Engineer: How does an antibody grip a surface that mixes acidic loops, arginine-rich strands and exposed hydrophobic side chains? The target is a bacterial DUF5615 domain-containing protein: MKIKLDENMPAGLVKVLGNLGHDVVPVPDEGLGGRGDLEIWEAAQRVGRFLITQDLDFSDVYRYKPGTHNGIMVVRLRSPGRLALLEKVREIFQTEDTSKWRGSFIVLTDRKIRIRTPQAANAEN

The starting Fv is: VH: EVQLLESGGGLVQPGGSLRLSCAASGFTISRNYMGWVRQAPGKGLEWVSSIRVRRNRIYYADSVKGRFTISRDNSKNTLYLQMNSLRAEDTAVYYCAKSEGEDASLFFAYWGQGTLVTVSS VL: DIQMTQSPSSLSASVGDRVTITCRASQYIFEALNWYQQKPGKAPKLLIYSDDELESGVPSRFSGSGSGTDFTLTISSLQPEDFATYYCQQYFFRPLTFGQGTKVEIK

Predicted structure:
């Protein structure tokens, strides 16, 4: 899967998810001051990447129809240290069927994953 | 130990200005998500503004947009709220708050004691 | 903007009672709901984050649950220190919005 990591995700995920067979590109830290959440979302869509982030104003993103975008995971941990984020995301990519994640909106917390997928709309027709 | 200490509140006339300060200790604000939440006397909580300090991403409630400016000084480990064109409805206790970590974990786990702003003729 | 409607606005209860406070979001917000406790003259204190995750140091008599629009804070056995005002807060959409509060008073 092609993945874009927002700047608040640990850089170590590039290698970790790469070793699991994914093509992972981070957002650069510098030069992004004052950019809105929508601009980062649109950059990921333009290059056809699934976005992983800790922060996004979801009102604009969530209103996209499932299956009309490349998907997003929002990671919400109580204590989001670099190691905690890395381990949680690695665990989920190792244990979940990620083949359904394109076009989905995913929320990952300390104890839960919640997914809204496009497949319910597409598979029946 | 995380501590947040607000200051700069007081009495001001409508149309006036104030700058609130939030001195932080026990952590470095440069990599944190911080914000301001206010509470009018006898009323509930209202979010005012937030900043993701690392990327300087700033958010405002519509009620204050264009009148209030959130900013920080990383060298002084201090968050600011510049309040201009103050109105009577801006009268509230203003709390500084922070989440854990570098980002919009919007779990305001740490709060200051608040500073009172009164806007009255 | 997402409206958060709490019920009840106030309640009276005795020590040892099971107390239930509800919060309804005007749109689906996944698990993006926090609960705060506030005592008079004090800052809010985070109790529950992400719908049902108990904040460290908060007694286990507090619990949260939710369905993405309807959320519940439960105090299984009310203690004297639990008399306070409780707020829910959503963080899925900006602006961040709070419920109007529920005051829990001693009977």
């Amino acid at each position: 899967m092609k993945i874009k990591l927002d700047e608040n995700m640990p850089a170590g995920l590039v290698k970790v998810l790469g070793n699991l067979g994914h093509d992972v590109v981070p957002v650069p830290d510098e030069g992004l001051g004052g950019r809105g959440d929508l601009e980062i979302w649109e950059a990921a869509q333009r290059v056809g990447r699934f976005l992983i982030t800790q922060d996004l104003d979801f009102s604009d993103v969530y209103r996209y129809k499932p299956g009309t975008h490349n998907g997003i995971m929002v990671v919400r941990l109580r204590s989001p240290g670099r190691l905690a984020l890395l381990e949680k995301v690695r665990e989920i990519f190792q244990t979940e069927d990620t083949s359904k994640w394109r076009g989905s909106f995913i929320v990952l917390t300390d104890r839960k994953i919640r997914i809204r997928t496009p497949q319910a709309a597409n598979a029946e027709n | 130990e995380v501590q947040l200490l607000e200051s700069g509140g007081g009495l001001v006339q409508p149309g006036g200005s104030l700058r609130l300060s939030c001195a932080a200790s026990g952590f470095t604000i440069s990599r944190n998500y911080m914000g301001w939440v206010r509470q009018a006397p006898g009323k509930g909580l209202e979010w005012v503004s937030s900043i993701r300090v690392r990327r300087n991403r700033i958010y405002y409630a519509d009620s204050v947009k264009g009148r209030f400016t959130i900013s920080r000084d990383n060298s002084k480990n201090t968050l600011y709220l510049q309040m201009n064109s103050l109105r009577a409805e801006d009268t509230a206790v203003y709390y500084c708050a922070k989440s854990e970590g570098e980002d919009a974990s919007l779990f305001f786990a740490y709060w200051g004691q608040g500073t009172l702003v009164t806007v009255s003729s | 903007d997402i409206q958060m409607t709490q019920s009840p606005s106030s309640l009276s209860a005795s020590v040892g009672d099971r107390v239930t406070i509800t919060c309804r979001a005007s749109q689906y917000i996944f698990e993006a709901l926090n609960w705060y406790q506030q005592k008079p003259g004090k800052a809010p204190k985070l109790l529950i984050y992400s719908d049902d995750e108990l904040e460290s140091g908060v007694p286990s008599r507090f619990s949260g649950s939710g369905s993405g629009t309807d959320f519940t804070l439960t105090i299984s056995s009310l203690q004297p220190e639990d008399f306070a005002t409780y707020y829910c807060q959503q963080y899925f959409f900006r602006p961040l919005t709070f419920g109007q509060g529920t005051k829990v008073e001693i009977k």

Analyst: It has to match charge and shape patch by patch. Every structure and binding change here is a computed prediction, not an observation. H: and L: mark the antibody's heavy and light chains, each numbered sequentially; target residues have no prefix.

Engineer: Take H:D103E with L:D51S. H:D103 hydrogen-bonds to N8 and sits near the like-charged D55; L:D51 grazes K112.

Analyst: Predicted binding is essentially unchanged, so the starting design remains the current lead. The glutamate leaves D55 but loses the N8 hydrogen bond, effects that may cancel. The serine makes no lasting contact.

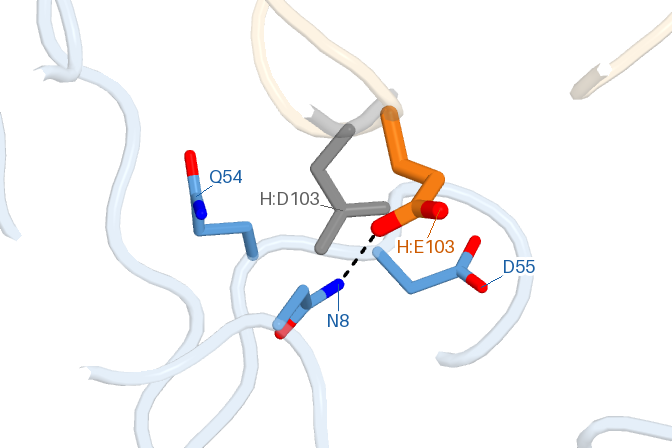
H:D103E beside N8, Q54 and D55, with the old side chain gray, the new one orange and target residues blue. The close-ups each come from a single predicted structure, whose polar contacts are dashed; some don't hold up in repeat predictions, and the text doesn't count them.

Engineer: What about H:R54F and H:E102S? The arginine pairs with D29, and the glutamate brushes N8.

Analyst: This variant outperforms in silico and becomes the current lead. H:F54 lies against E7 and N8, and H:S102 against P80. Added packing may outweigh the lost salt bridge, though neither mutation is isolated.

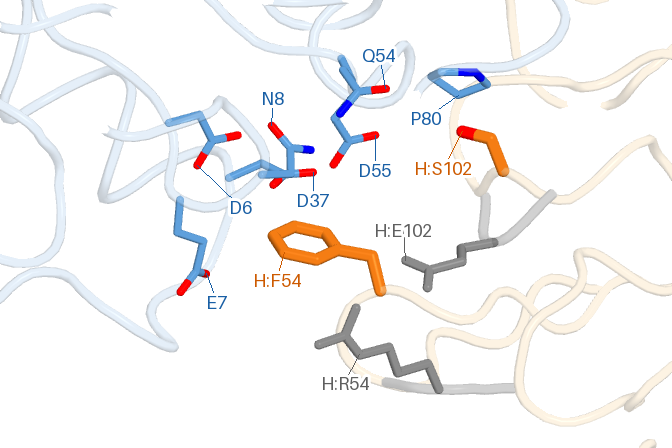
H:R54F and H:E102S near E7, N8 and P80, with the old binder superimposed on the new pose.

Engineer: Now H:F54L, H:R55L, H:F107N and L:E53Q. The original residues contact E7 and N8, bridge E7 and D37, lean on R78, and bridge R111, respectively.

Analyst: Predicted affinity is far lower, and the complex cannot be placed reliably. Removing two aromatic rings and two charges together probably strips away too many anchors.

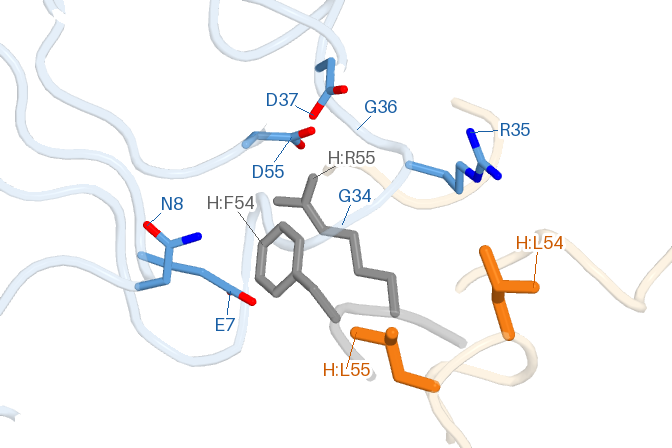
H:R55L and H:F54L near E7, N8 and D37.

Engineer: And H:L106Q with L:Y91D? Both old side chains rest on L56, the tyrosine also on R76.

Analyst: That is a better predicted binder, and both mutations carry forward. H:Q106 has no persistent contact, while L:D91 adds a salt bridge and backbone hydrogen bond to R76. Giving that arginine a countercharge is the likely benefit.

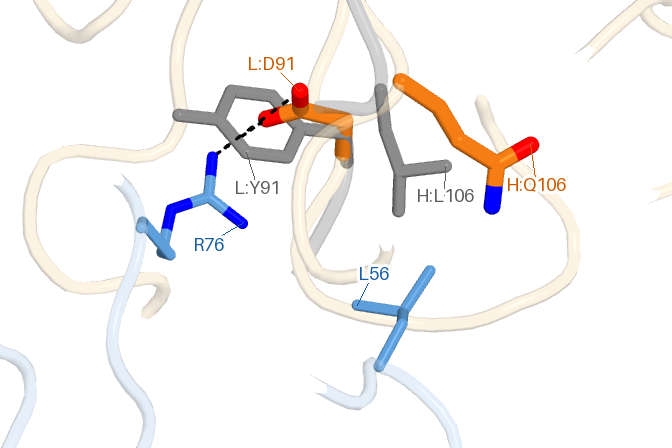
L:Y91D and H:L106Q with L56 and R76.

Engineer: Consider H:A104D and L:Y28L. The alanine touches Q54, D55 and R76; the tyrosine lies against Y62, R116 and E124.

Analyst: The pair underperforms badly in silico. H:D104 bridges R76 but sits against acidic D55, and L:L28 only skims E124 and N125. Charge repulsion or lost aromatic packing could be responsible.

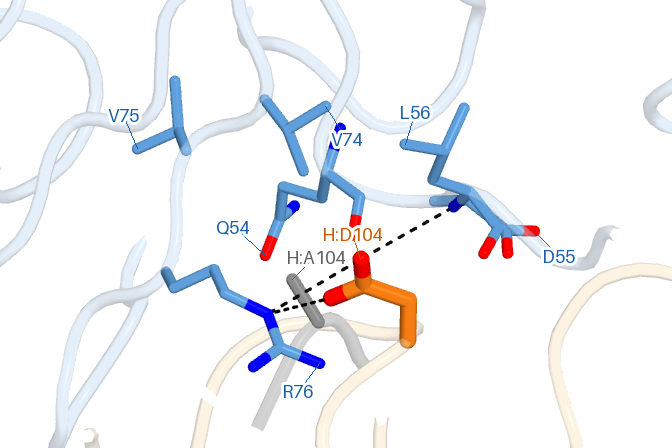
H:A104D among Q54, D55, L56 and R76.

Engineer: What of L:F30D with L:E53D? The phenylalanine covers Y62, F105, V107, R114 and R116, while the glutamate pairs with R111.

Analyst: Predicted binding is much weaker. L:D30 bridges R114, and L:D53 still bridges R111 but no longer packs against it. In this setting, the new ion pair apparently cannot repay the combined loss of packing.

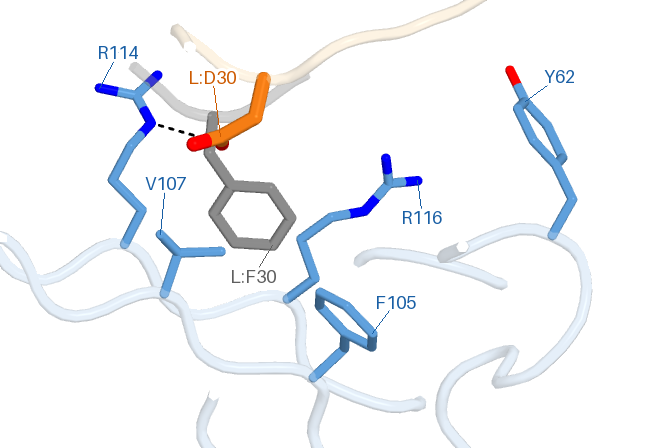
L:F30D facing Y62, F105, V107, R114 and R116.

Engineer: Then L:A32N and L:D51Q, where the alanine just reaches R76 and the aspartate bridges K112?

Analyst: They make a poorer predicted binder. L:N32 hydrogen-bonds to R76 and L:Q51 to K112. Trading an ion pair for a neutral bond may cost something, but L:D51S was tolerated when that contact was marginal.

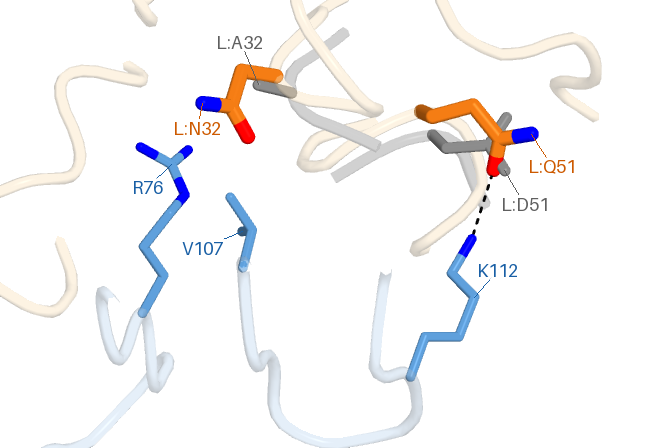
L:A32N and L:D51Q near R76 and K112.

Engineer: Suppose we combine L:Y28L, L:F30M, L:E31P and L:D91P. The two aromatics cover the patch around Y62 and R116; the acids bridge R114 and R76.

Analyst: Predicted affinity is much lower. The methionine keeps most of the ring's contacts and L:P31 touches R114, but L:L28 and L:P91 disengage. Both salt bridges go, and the prolines may also distort their loops.

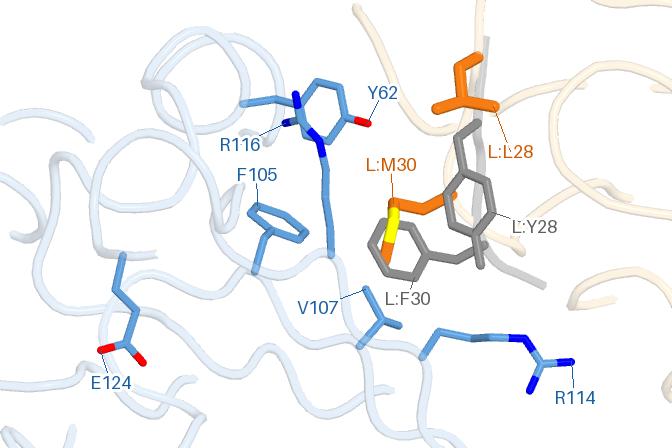
L:F30M and L:Y28L near Y62, F105, R114 and R116.

Engineer: How about H:A104G, H:S105L, L:E31G and L:F92L? H:A104 contacts Q54, D55 and R76, H:S105 grazes R76, L:E31 bridges R114, and L:F92 meets S59, Y62 and F105.

Analyst: Predicted binding is stronger, making this the current lead. H:G104 keeps the backbone bond to Q54, both leucines pack against R76, and L:L92 also reaches F58. L:G31 scarcely touches R114, but L:F30 gains a backbone bond to it. The glycines may let the loops settle closer, though all four mutations share the result.

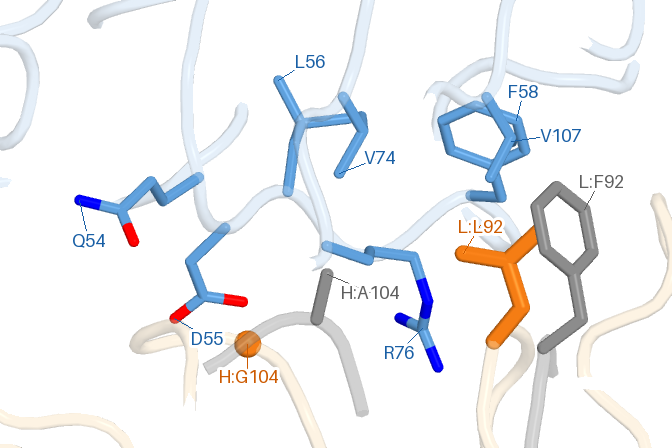
L:F92L and H:A104G around Q54, F58 and R76.

Engineer: Next, H:R55L with H:R57W. The first arginine pairs with D6 and E7; the second pairs with D37 and touches G36.

Analyst: This variant underperforms in silico. The leucine finds no stable partner, and the tryptophan keeps the packing without the salt bridge. These acidic residues seem to prefer positive partners.

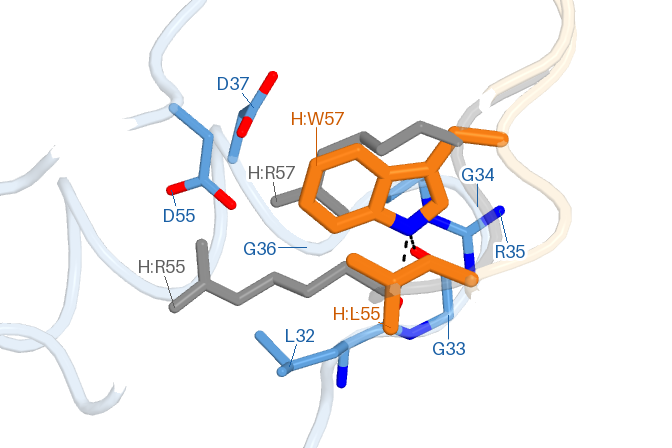
H:R57W and H:R55L near G36, D37 and D55.

Engineer: And H:Y59F with L:Y49T? H:Y59 lightly contacts D37 and D57, while framework residue L:Y49 rests on R78.

Analyst: The result is a far poorer predicted binder. H:F59 packs against D57, but the threonine hardly reaches R78, and H:D103 loses its N8 hydrogen bond. A broad aromatic face probably suits that arginine better.

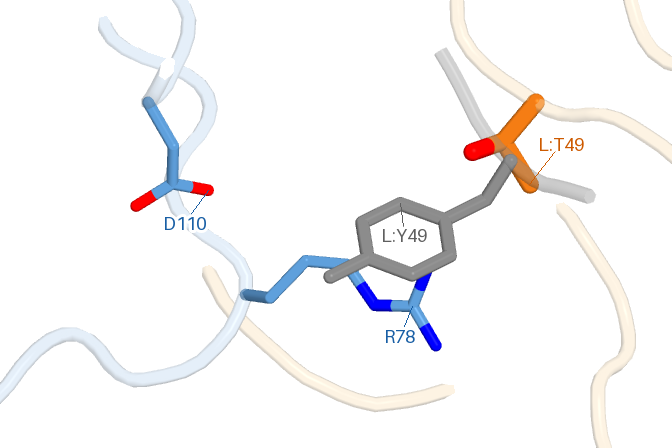
L:Y49T beside R78 and D110.

Engineer: What happens with L:F30P and L:Y49H? The phenylalanine now spans F58, Y62, F105, V107, R114 and R116; the tyrosine still meets R78.

Analyst: Predicted affinity is sharply lower. The proline retains only F105 and R114, the histidine merely brushes R78, and salt bridges to R111 and K112 disappear. Both replacements give up contact area without adding a countercharge, a plausible cause.

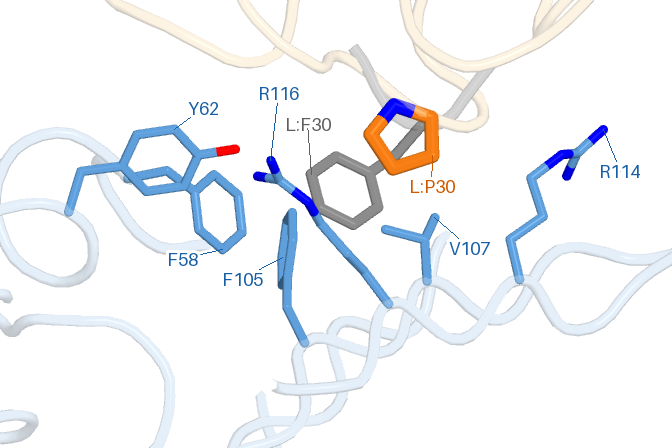
L:F30P opposite F58, Y62, F105 and R114.

Engineer: Now H:L105N with L:F30D. The leucine leans on R76, and the phenylalanine covers that same broad patch.

Analyst: This outperforms the current lead in silico and replaces it. H:N105 hydrogen-bonds to the L77 backbone, L:D30 bridges R114, and L:S50 gains contacts with T109 and R114. L:F30D fared badly earlier, but with a different partner mutation and an acidic L:E31 next door. With glycine there, R114 may have more use for a new acid.

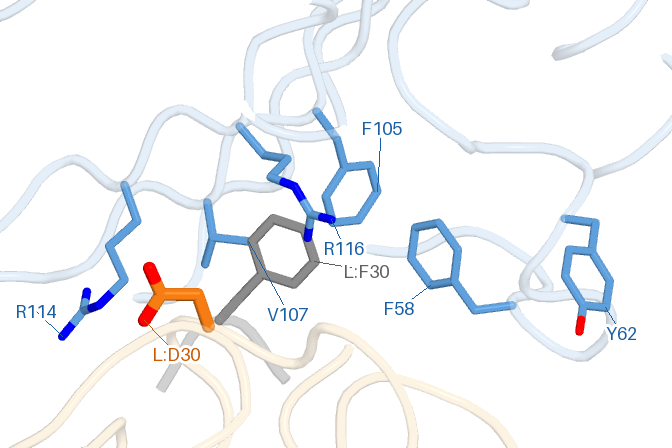
L:F30D near F58, Y62, F105 and R114.

Engineer: Take H:D103S and L:G31K. The aspartate hydrogen-bonds to N8 and touches Q54; the glycine sits loosely by R76, V107, T109 and R114.

Analyst: Predicted binding is far weaker, with no dependable binding arrangement. A lysine between two target arginines could bring both crowding and repulsion. Losing the N8 bond alone seems a less likely cause, since H:D103E was tolerated.

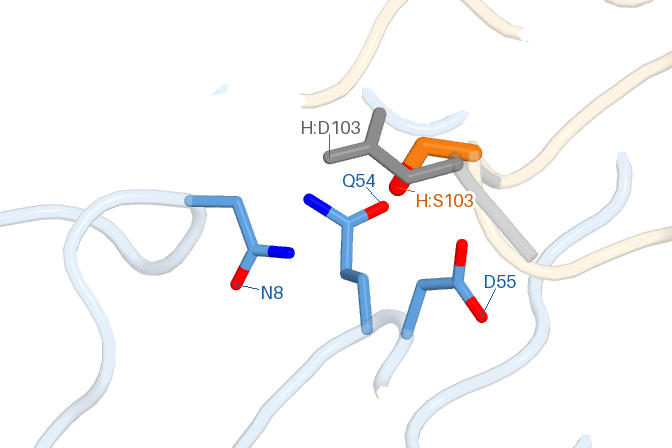
H:D103S near N8, Q54 and D55, with the variant superimposed on the earlier pose.

Engineer: What about H:G101F with L:D91Y? The glycine skims L77, R78 and P80, and the aspartate bridges R76.

Analyst: They underperform by a wide margin in silico. H:F101 packs against S79, P80 and G81, while L:Y91 touches R76 without an ion pair. The antibody shifts, and H:R55 loses its bridges to D6 and E7. The added bulk may push it out of register.

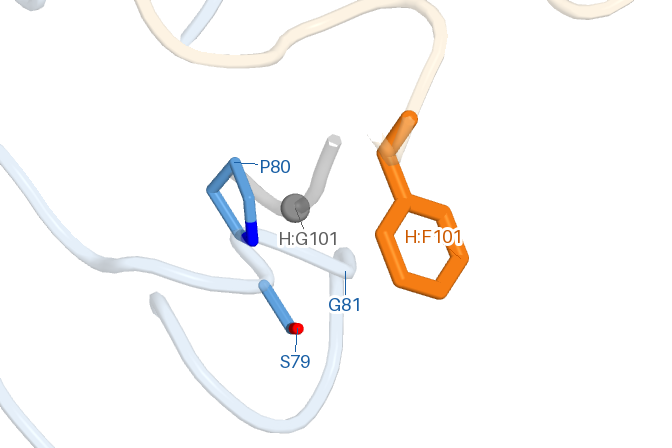
H:G101F beside S79, P80 and G81, with the old binder superimposed on the new pose.

Engineer: Which design comes out best?

Analyst: The one that gained H:L105N and L:F30D. It has a confidently modelled interface and far higher predicted affinity than the start. Its sequence is: VH: EVQLLESGGGLVQPGGSLRLSCAASGFTISRNYMGWVRQAPGKGLEWVSSIRVFRNRIYYADSVKGRFTISRDNSKNTLYLQMNSLRAEDTAVYYCAKSEGSDGNQFFAYWGQGTLVTVSS VL: DIQMTQSPSSLSASVGDRVTITCRASQYIDGALNWYQQKPGKAPKLLIYSDDELESGVPSRFSGSGSGTDFTLTISSLQPEDFATYYCQQDLFRPLTFGQGTKVEIK

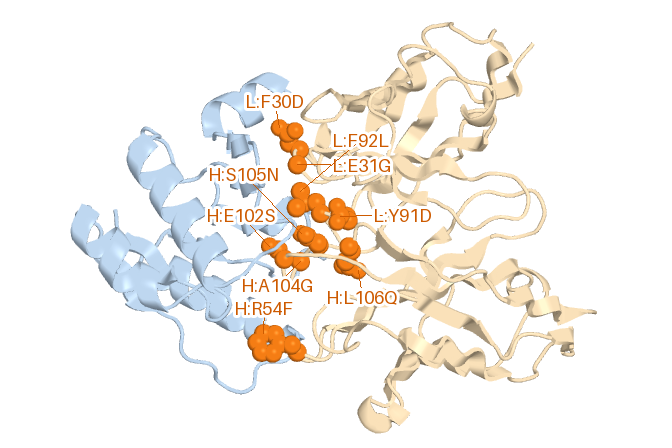
The final complex, with the target pale blue, the binder pale orange and side chains differing from the start as orange spheres.

Engineer: So what does this target want?

Analyst: The predictions favor charges matched to each patch. H:R55 and H:R57 meet D6, E7, D37 and D55. Acidic L:D91 meets R76, while L:D30 and L:D51 through L:E53 serve R111, K112 and R114.

They also favor aromatics against arginines: L:Y49 and H:F107 on R78, and L:Y28 on R116. Hydrophobic L:L92 and L:F93 cover F105, F58 and V61. Small or polar residues from H:S102 through H:N105 hydrogen-bond to N8, Q54 and the V75–L77 strand.

They disfavor neutralizing the heavy-chain arginines, shrinking L:Y28 or L:Y49, adding prolines to the light-chain loops, and putting bulk at H:G101 or a positive charge at L:G31. Each warning rests on combined mutations, and L:F30D shows how much the predicted outcome can depend on context.